# Mutating a minibinder against septicolysin

Our starting design was a helical minibinder of 90 residues, modelled against septicolysin from Debaryomycetaceae, or possibly one domain of it.

Target: MKLAEALRIRKDYLSRLRQLESRINDNCSVQEGDEPAENPNELIEQYMSLSSELSNLICNINLSNTQIKFLFGNHEEPKSMTQALAERDQYIRNIEVIRNTTKKGVIKRDMYSRSEIKFVSTVKVKDYQHLLDKLAQQLRILDTKIQEQNWLSDLITEVT

Starting design: GNGGNLKLSDEQEEAIRQIFQLINEHDEEKVGEAYKKLRKLSKNEDMYVNLVQGAMKLMALQDKLPPQEKVPQEDVDKVLDAALKDIRAL

The two are predicted to dock like this:
Amino acid sequence: MKLAEALRIRKDYLSRLRQLESRINDNCSVQEGDEPAENPNELIEQYMSLSSELSNLICNINLSNTQIKFLFGNHEEPKSMTQALAERDQYIRNIEVIRNTTKKGVIKRDMYSRSEIKFVSTVKVKDYQHLLDKLAQQLRILDTKIQEQNWLSDLITEVT
Amino acid sequence: GNGGNLKLSDEQEEAIRQIFQLINEHDEEKVGEAYKKLRKLSKNEDMYVNLVQGAMKLMALQDKLPPQEKVPQEDVDKVLDAALKDIRAL
Repeated sequence: MKLAEALRIRKDYLSRLRQLESRINDNCSVQEGDEPAENPNELIEQYMSLSSELSNLICNINLSNTQIKFLFGNHEEPKSMTQALAERDQYIRNIEVIRNTTKKGVIKRDMYSRSEIKFVSTVKVKDYQHLLDKLAQQLRILDTKIQEQNWLSDLITEVT
Repeated sequence: GNGGNLKLSDEQEEAIRQIFQLINEHDEEKVGEAYKKLRKLSKNEDMYVNLVQGAMKLMALQDKLPPQEKVPQEDVDKVLDAALKDIRAL
């Protein structure tokens, strides 16, 4: 199967585990004289079985991410999917901190007009807004290459 | 073109539409083929990025539907039209 399909199946397994947890919680206790709509012991067995399948899938996805290599960003040689995903997370973190910095660096007139204490901006908001636009473009390019590679690469599995 | 407008022929737009139909087929080999065709068809990296972003939006719509259900054609066309508009603005 393709790595991208494995990632979709992982999402499905997580959703089904959350649904099973909700069904278990709904059937753990009943009024005296009533029966639960579903047997909670059977639901727990289903949960644990699906949880084991999810663990195996996670292991195979992580293995694949370390072995699949492709060219992205400014690298002159192919790097692993693990590296690409880590760099995507780096862009996301940097964008978030800079966005928050520019938001807090904007001085609002109403906040200071009723006080004798004045606030001043310590940041060049215009320069950081330009940096945000550049980082957002680079993130879009990287995410596009990750998505492409997810559909071109097969899931690598360990031999059992 | 001059100053950032990318012109697409009617043949190129039809080819892109057919590629988006492959993505809507729920077949992992056809989706992989679609990405290869988008790469070959794209005149530059900016065109490719916009096409793949459109494909990702289509797949996000698929994720909201029951398994094996295809995205309705009207929603496929909206995603495609948005992607083509972004490309023409390049």

The binder lay across a mostly helical face of the target. Its helix 2 reached the target's N-terminus and the patch around E148, W151 and L152. Its helix 3 ran along target I141, T144 and Q147, with binder D63 pairing with target R8 and K11.

Every structure and binding effect here was computed, and none is an experimental finding. All mutations were in the binder, and each mutant was built on and compared with the best so far, the working design.

## 1. V49I+Q53A+M56F

The bottom line on V49I+Q53A+M56F was poorer predicted binding. These helix 3 positions had contacted target I141, T144 and Q147. Alanine gave up Q53's hydrogen bond to target T144, and the other side chains grew bulkier. The mutant had no reliable pose, so we kept the start.

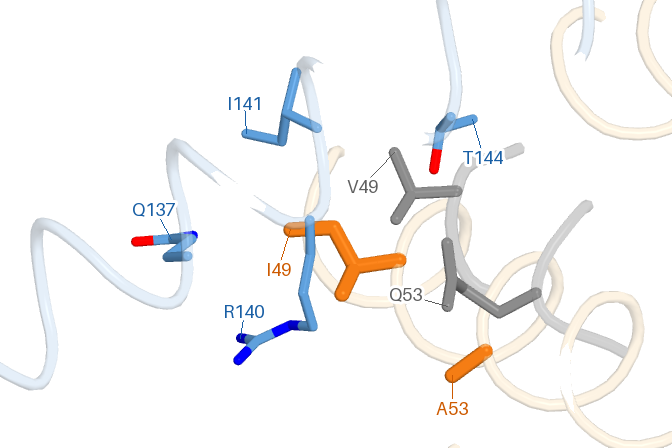
V49I and Q53A near target I141 and T144, with old side chains gray, new ones orange and target residues blue. In every panel, a dashed line is a polar contact in that particular model; the text follows the consensus of the predictions, so the two can differ.

## 2. Y35F+R39Y

My guess from the modelling was that Y35F+R39Y weakened binding. On helix 2, Y35 had rested against target Q147, E148 and W151, while R39 formed a salt bridge with target E148. Losing a hydroxyl and a positive charge beside that acid may have hurt, though the placement was uncertain.

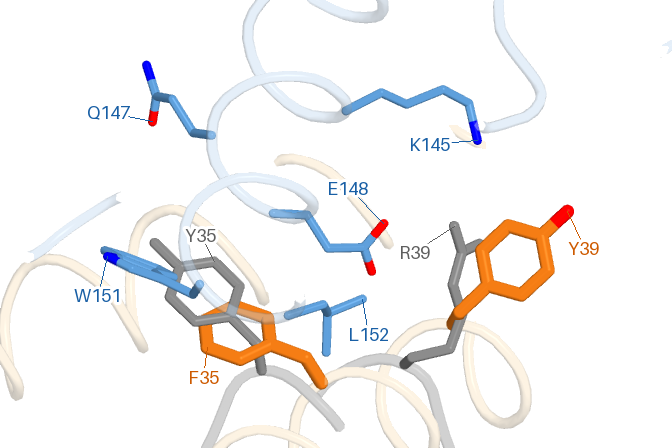
Y35F and R39Y with target E148 and W151.

## 3. E28D+Y35K

When we introduced E28D+Y35K, we saw looser predicted binding. Binder E28 had hydrogen-bonded to the backbone of target K2. Aspartate has less reach, and lysine lacks the ring that lay against target W151. Either could have mattered; no convincing complex emerged.

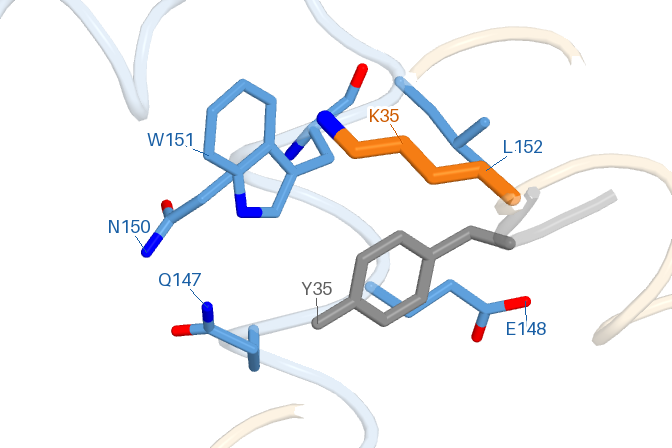
Y35K laid onto the earlier pose, near target E148 and W151.

## 4. L6M+M56K+Q68G

For L6M+M56K+Q68G, the bottom line was improved predicted binding. Like the methionine, K56 lay against target Q147, but it added a salt bridge to target D143. Binder Q53 also gained a hydrogen bond to that aspartate. Loop positions 6 and 68 made no lasting contact before or after, so lysine seemed the likeliest cause, though it was not isolated. This became the working design.

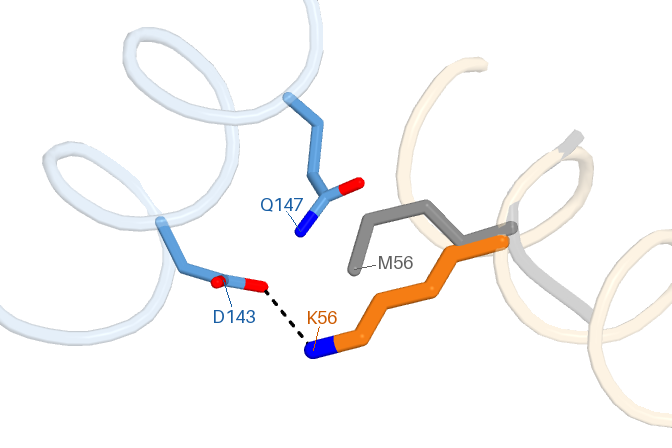
M56K with target D143 and Q147.

## 5. K37A+V49Q

My reading was that K37A+V49Q greatly weakened predicted binding. K37, on helix 2, had no regular target partner, but V49 had nestled against target R140, I141 and T144. A longer, polar glutamine may have fitted poorly there, and the model could not place the mutant confidently.

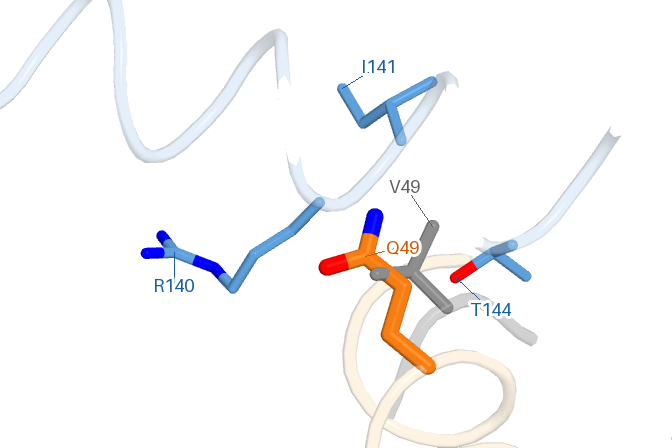
V49Q with target R140, I141 and T144.

## 6. V31Q+V49A+K56R

With V31Q+V49A+K56R, we saw much looser computed binding and no dependable pose. Glutamine replaced the helix 2 valine touching target W151, and alanine trimmed the side chain against target I141. Arginine kept the charge that had paired with target D143, so lost nonpolar packing was a plausible cause.

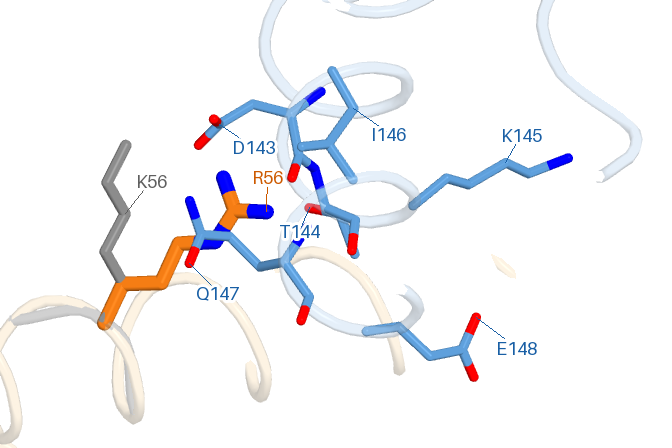
K56R laid onto the earlier pose, near target D143 and Q147.

## 7. E28D+V49P

E28D+V49P came down to far poorer predicted binding. Aspartate shortened the side chain reaching target M1, K2 and E5. Proline, lacking a backbone NH, may have distorted helix 3 beside target T144, although the pose was too uncertain to tell.

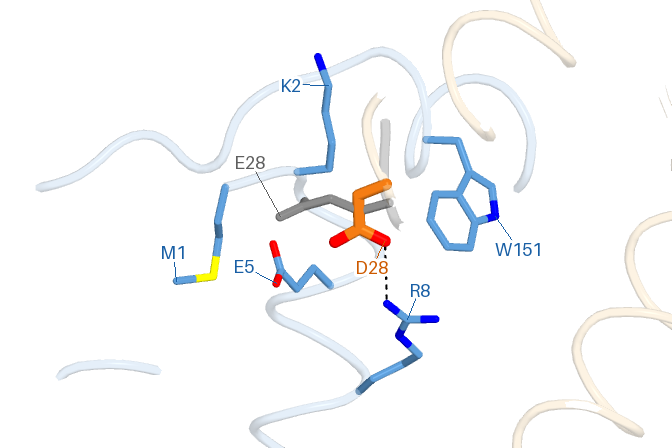
E28D with target M1, K2 and E5.

## 8. R39L+K56M

I took from the prediction that R39L+K56M weakened binding. Neither neutral replacement could keep the salt bridges to target E148 and D143, which probably contributed. The binder found no settled position.

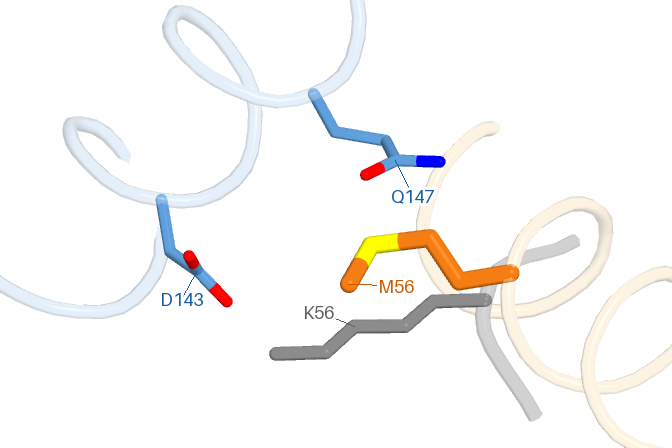
K56M with target D143 and Q147.

## 9. N50V+K56L

On introducing N50V+K56L, we saw looser modelled binding. N50, on helix 3, had hydrogen-bonded to target R140, and K56 had paired with target D143. Hydrocarbon side chains can do neither, which might explain why no credible pose appeared.

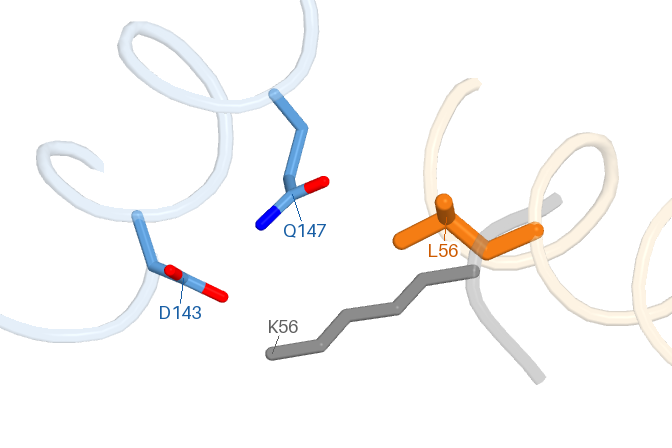
K56L with target D143 and Q147.

## 10. R39M+N50M

The upshot of R39M+N50M was poorer predicted binding. The methionines only grazed target E148 and R140, where there had been a salt bridge and a hydrogen bond. They apparently offered too little packing in exchange.

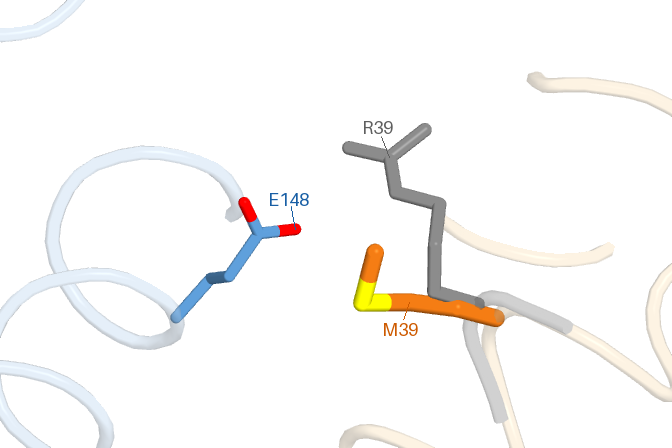
R39M with target E148.

## 11. G32L+E45N+V52N

My guess, given the prediction, was that G32L+E45N+V52N weakened binding sharply. G32 on helix 2 and E45 on helix 3 had only brushed target W151 and K145, while V52 had packed against target T144. Added bulk, lost charge or a polar replacement for valine could each have cost something; the pose was unresolved.

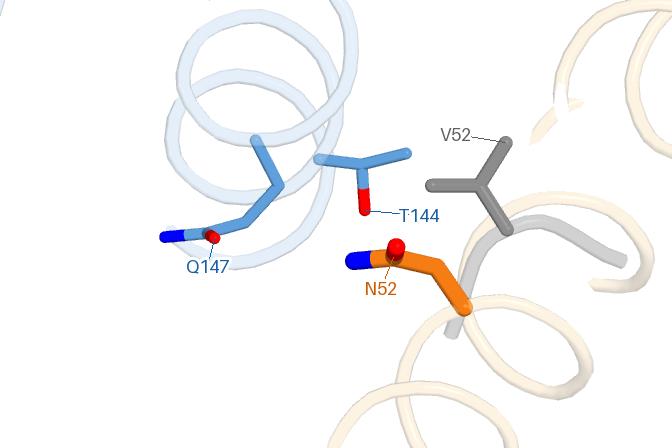
V52N with target T144 and Q147.

## 12. V31K+V49L

When we put in V31K+V49L, predicted binding became far looser, without a trustworthy pose. Lysine brought charge to the nonpolar contact with target W151. Leucine stayed hydrophobic but changed the shape facing target I141 and T144, where size may matter too.

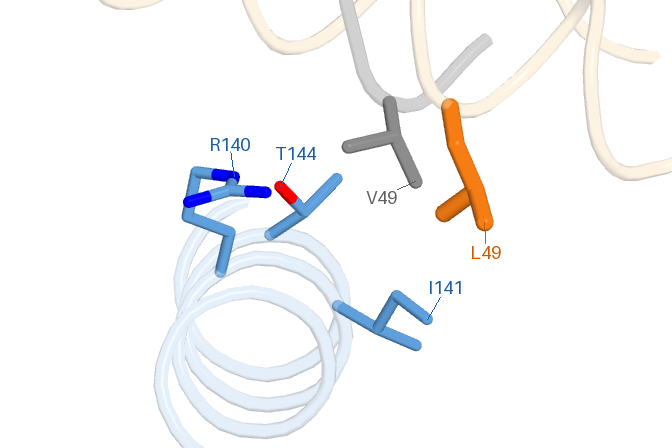
V49L with target R140, I141 and T144.

## 13. K36L+V52R

The verdict on K36L+V52R was much poorer predicted binding. K36, on helix 2, had leaned on target L152, a reasonable partner for leucine. I suspected the long arginine more, since it replaced a compact valine against target T144, but there was no firm pose to check.

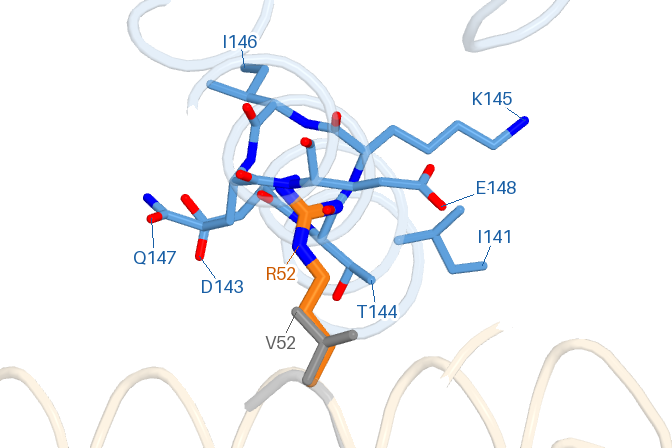
V52R laid onto the earlier pose, near target T144 and Q147.

## 14. V31L+Y48H

As I read the model, V31L+Y48H weakened binding. L31 still touched target W151. On helix 3, H48 kept the tyrosine's hydrogen bond to target E148 but lost its packing on T144. Binder Y35 traded target Q147 for L152, and binder E28 gained a hydrogen bond to target M1's backbone. These shifts did not clearly explain the decline.

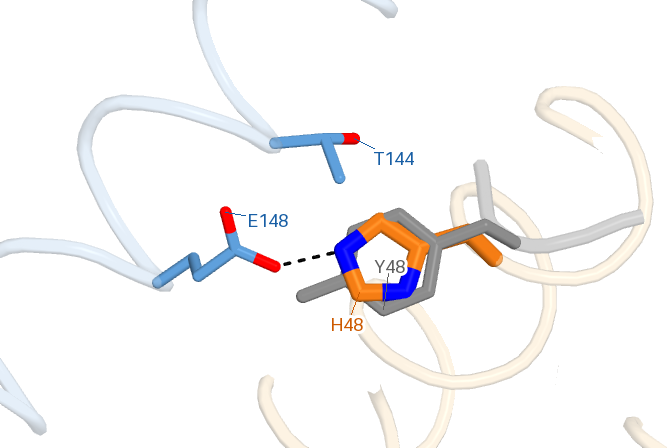
Y48H with target T144 and E148.

## 15. V52L+Q53K

Introducing V52L+Q53K gave much looser predicted binding and no clear placement. Leucine enlarged the side chain against target T144. Lysine replaced the glutamine bonded to target D143 and T144, bringing positive charge near target R140. Crowding or repulsion might have been responsible.

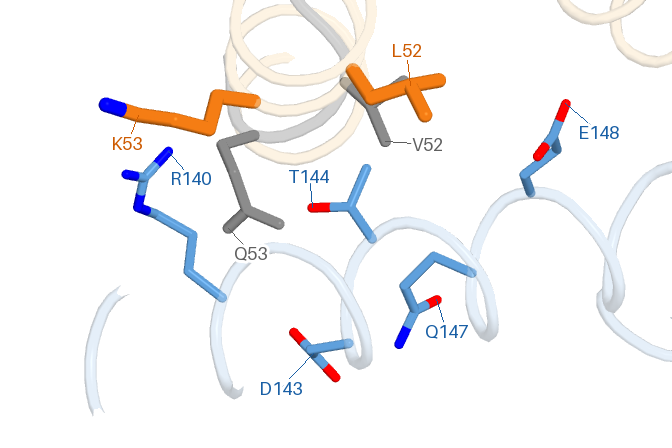
Q53K and V52L with target R140, D143 and T144.

## 16. D46E+V49E+A89S

The bottom line for D46E+V49E+A89S was poorer computed binding. D46, on helix 3, had scarcely reached target Q137, and A89, on helix 4, had no stable contact. Glutamate at 49 put charge by target I141, perhaps a poor trade even with R140 nearby. The pose was again doubtful.

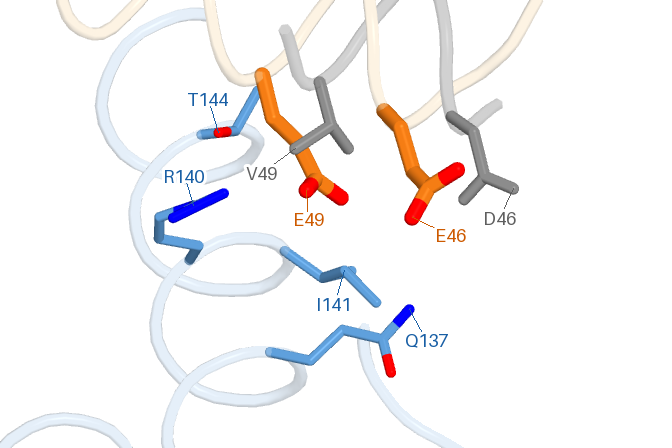
V49E and D46E with target Q137, R140 and I141.

## 17. Y48I+Q53Y

My reading of the prediction was that Y48I+Q53Y strengthened binding greatly. I48 lost the hydrogen bond to target E148 and only skimmed T144. Y53 gave up hydrogen bonds to target D143 and T144 and packed against R140, whose flat guanidinium group can suit an aromatic ring.

Farther away, binder H26 gained packing and a backbone hydrogen bond with target R8, while binder E28 left target M1 and K2 and picked up A4. The binder seemed to have reseated itself, and neither mutation could take sole credit. This became the working design.

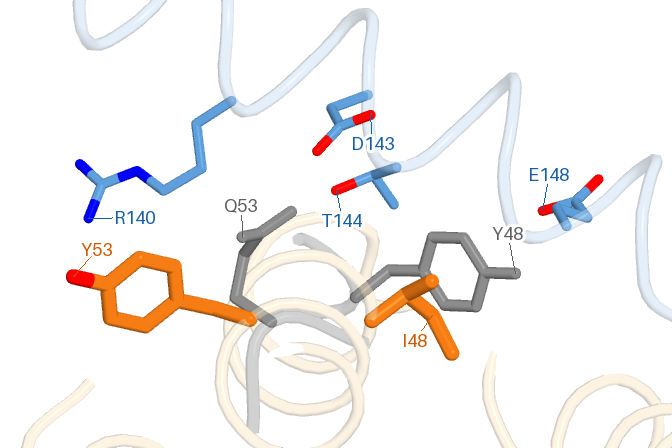
Q53Y and Y48I with target R140, T144 and E148.

## What the predictions favored

The best design overall carried L6M+Y48I+Q53Y+M56K+Q68G. Its modelled interface was confident, and its predicted binding far better than the start's.

Final design: GNGGNMKLSDEQEEAIRQIFQLINEHDEEKVGEAYKKLRKLSKNEDMIVNLVYGAKKLMALQDKLPPGEKVPQEDVDKVLDAALKDIRAL

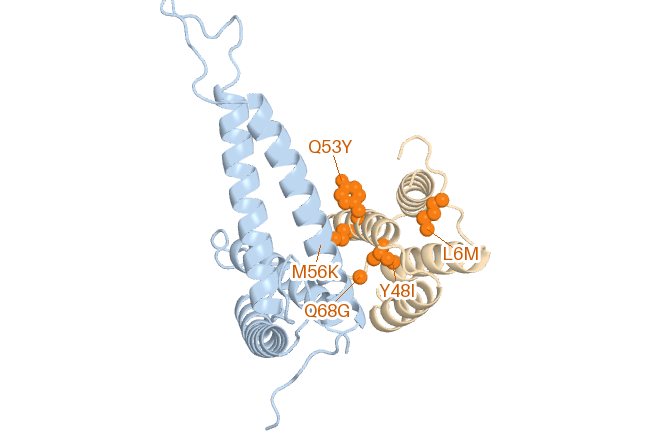
The final complex, target pale blue and binder pale orange, with side chains changed from the start as orange spheres.

The predictions favored a compact nonpolar center: binder V31, V52 and A55 against target W151, and V49 and V52 against target T144. Aromatic residues flanked it, with binder Y53 on target R140, and Y35 packing on target W151 and L152 while hydrogen-bonding to E148.

Around that center, they favored complementary charges: binder K56 with target D143, E28 with target R8, and D63 with target K11. Binder R39 was less clear. Mutants replacing it fared worse, yet it ended without its salt bridge, near the like charge of target K145.

The predictions argued against removing the lysine at binder position 56, or replacing the valines at 31, 49 and 52, even with larger hydrophobic residues. Because mutations always came in groups, these remained inferences about individual positions.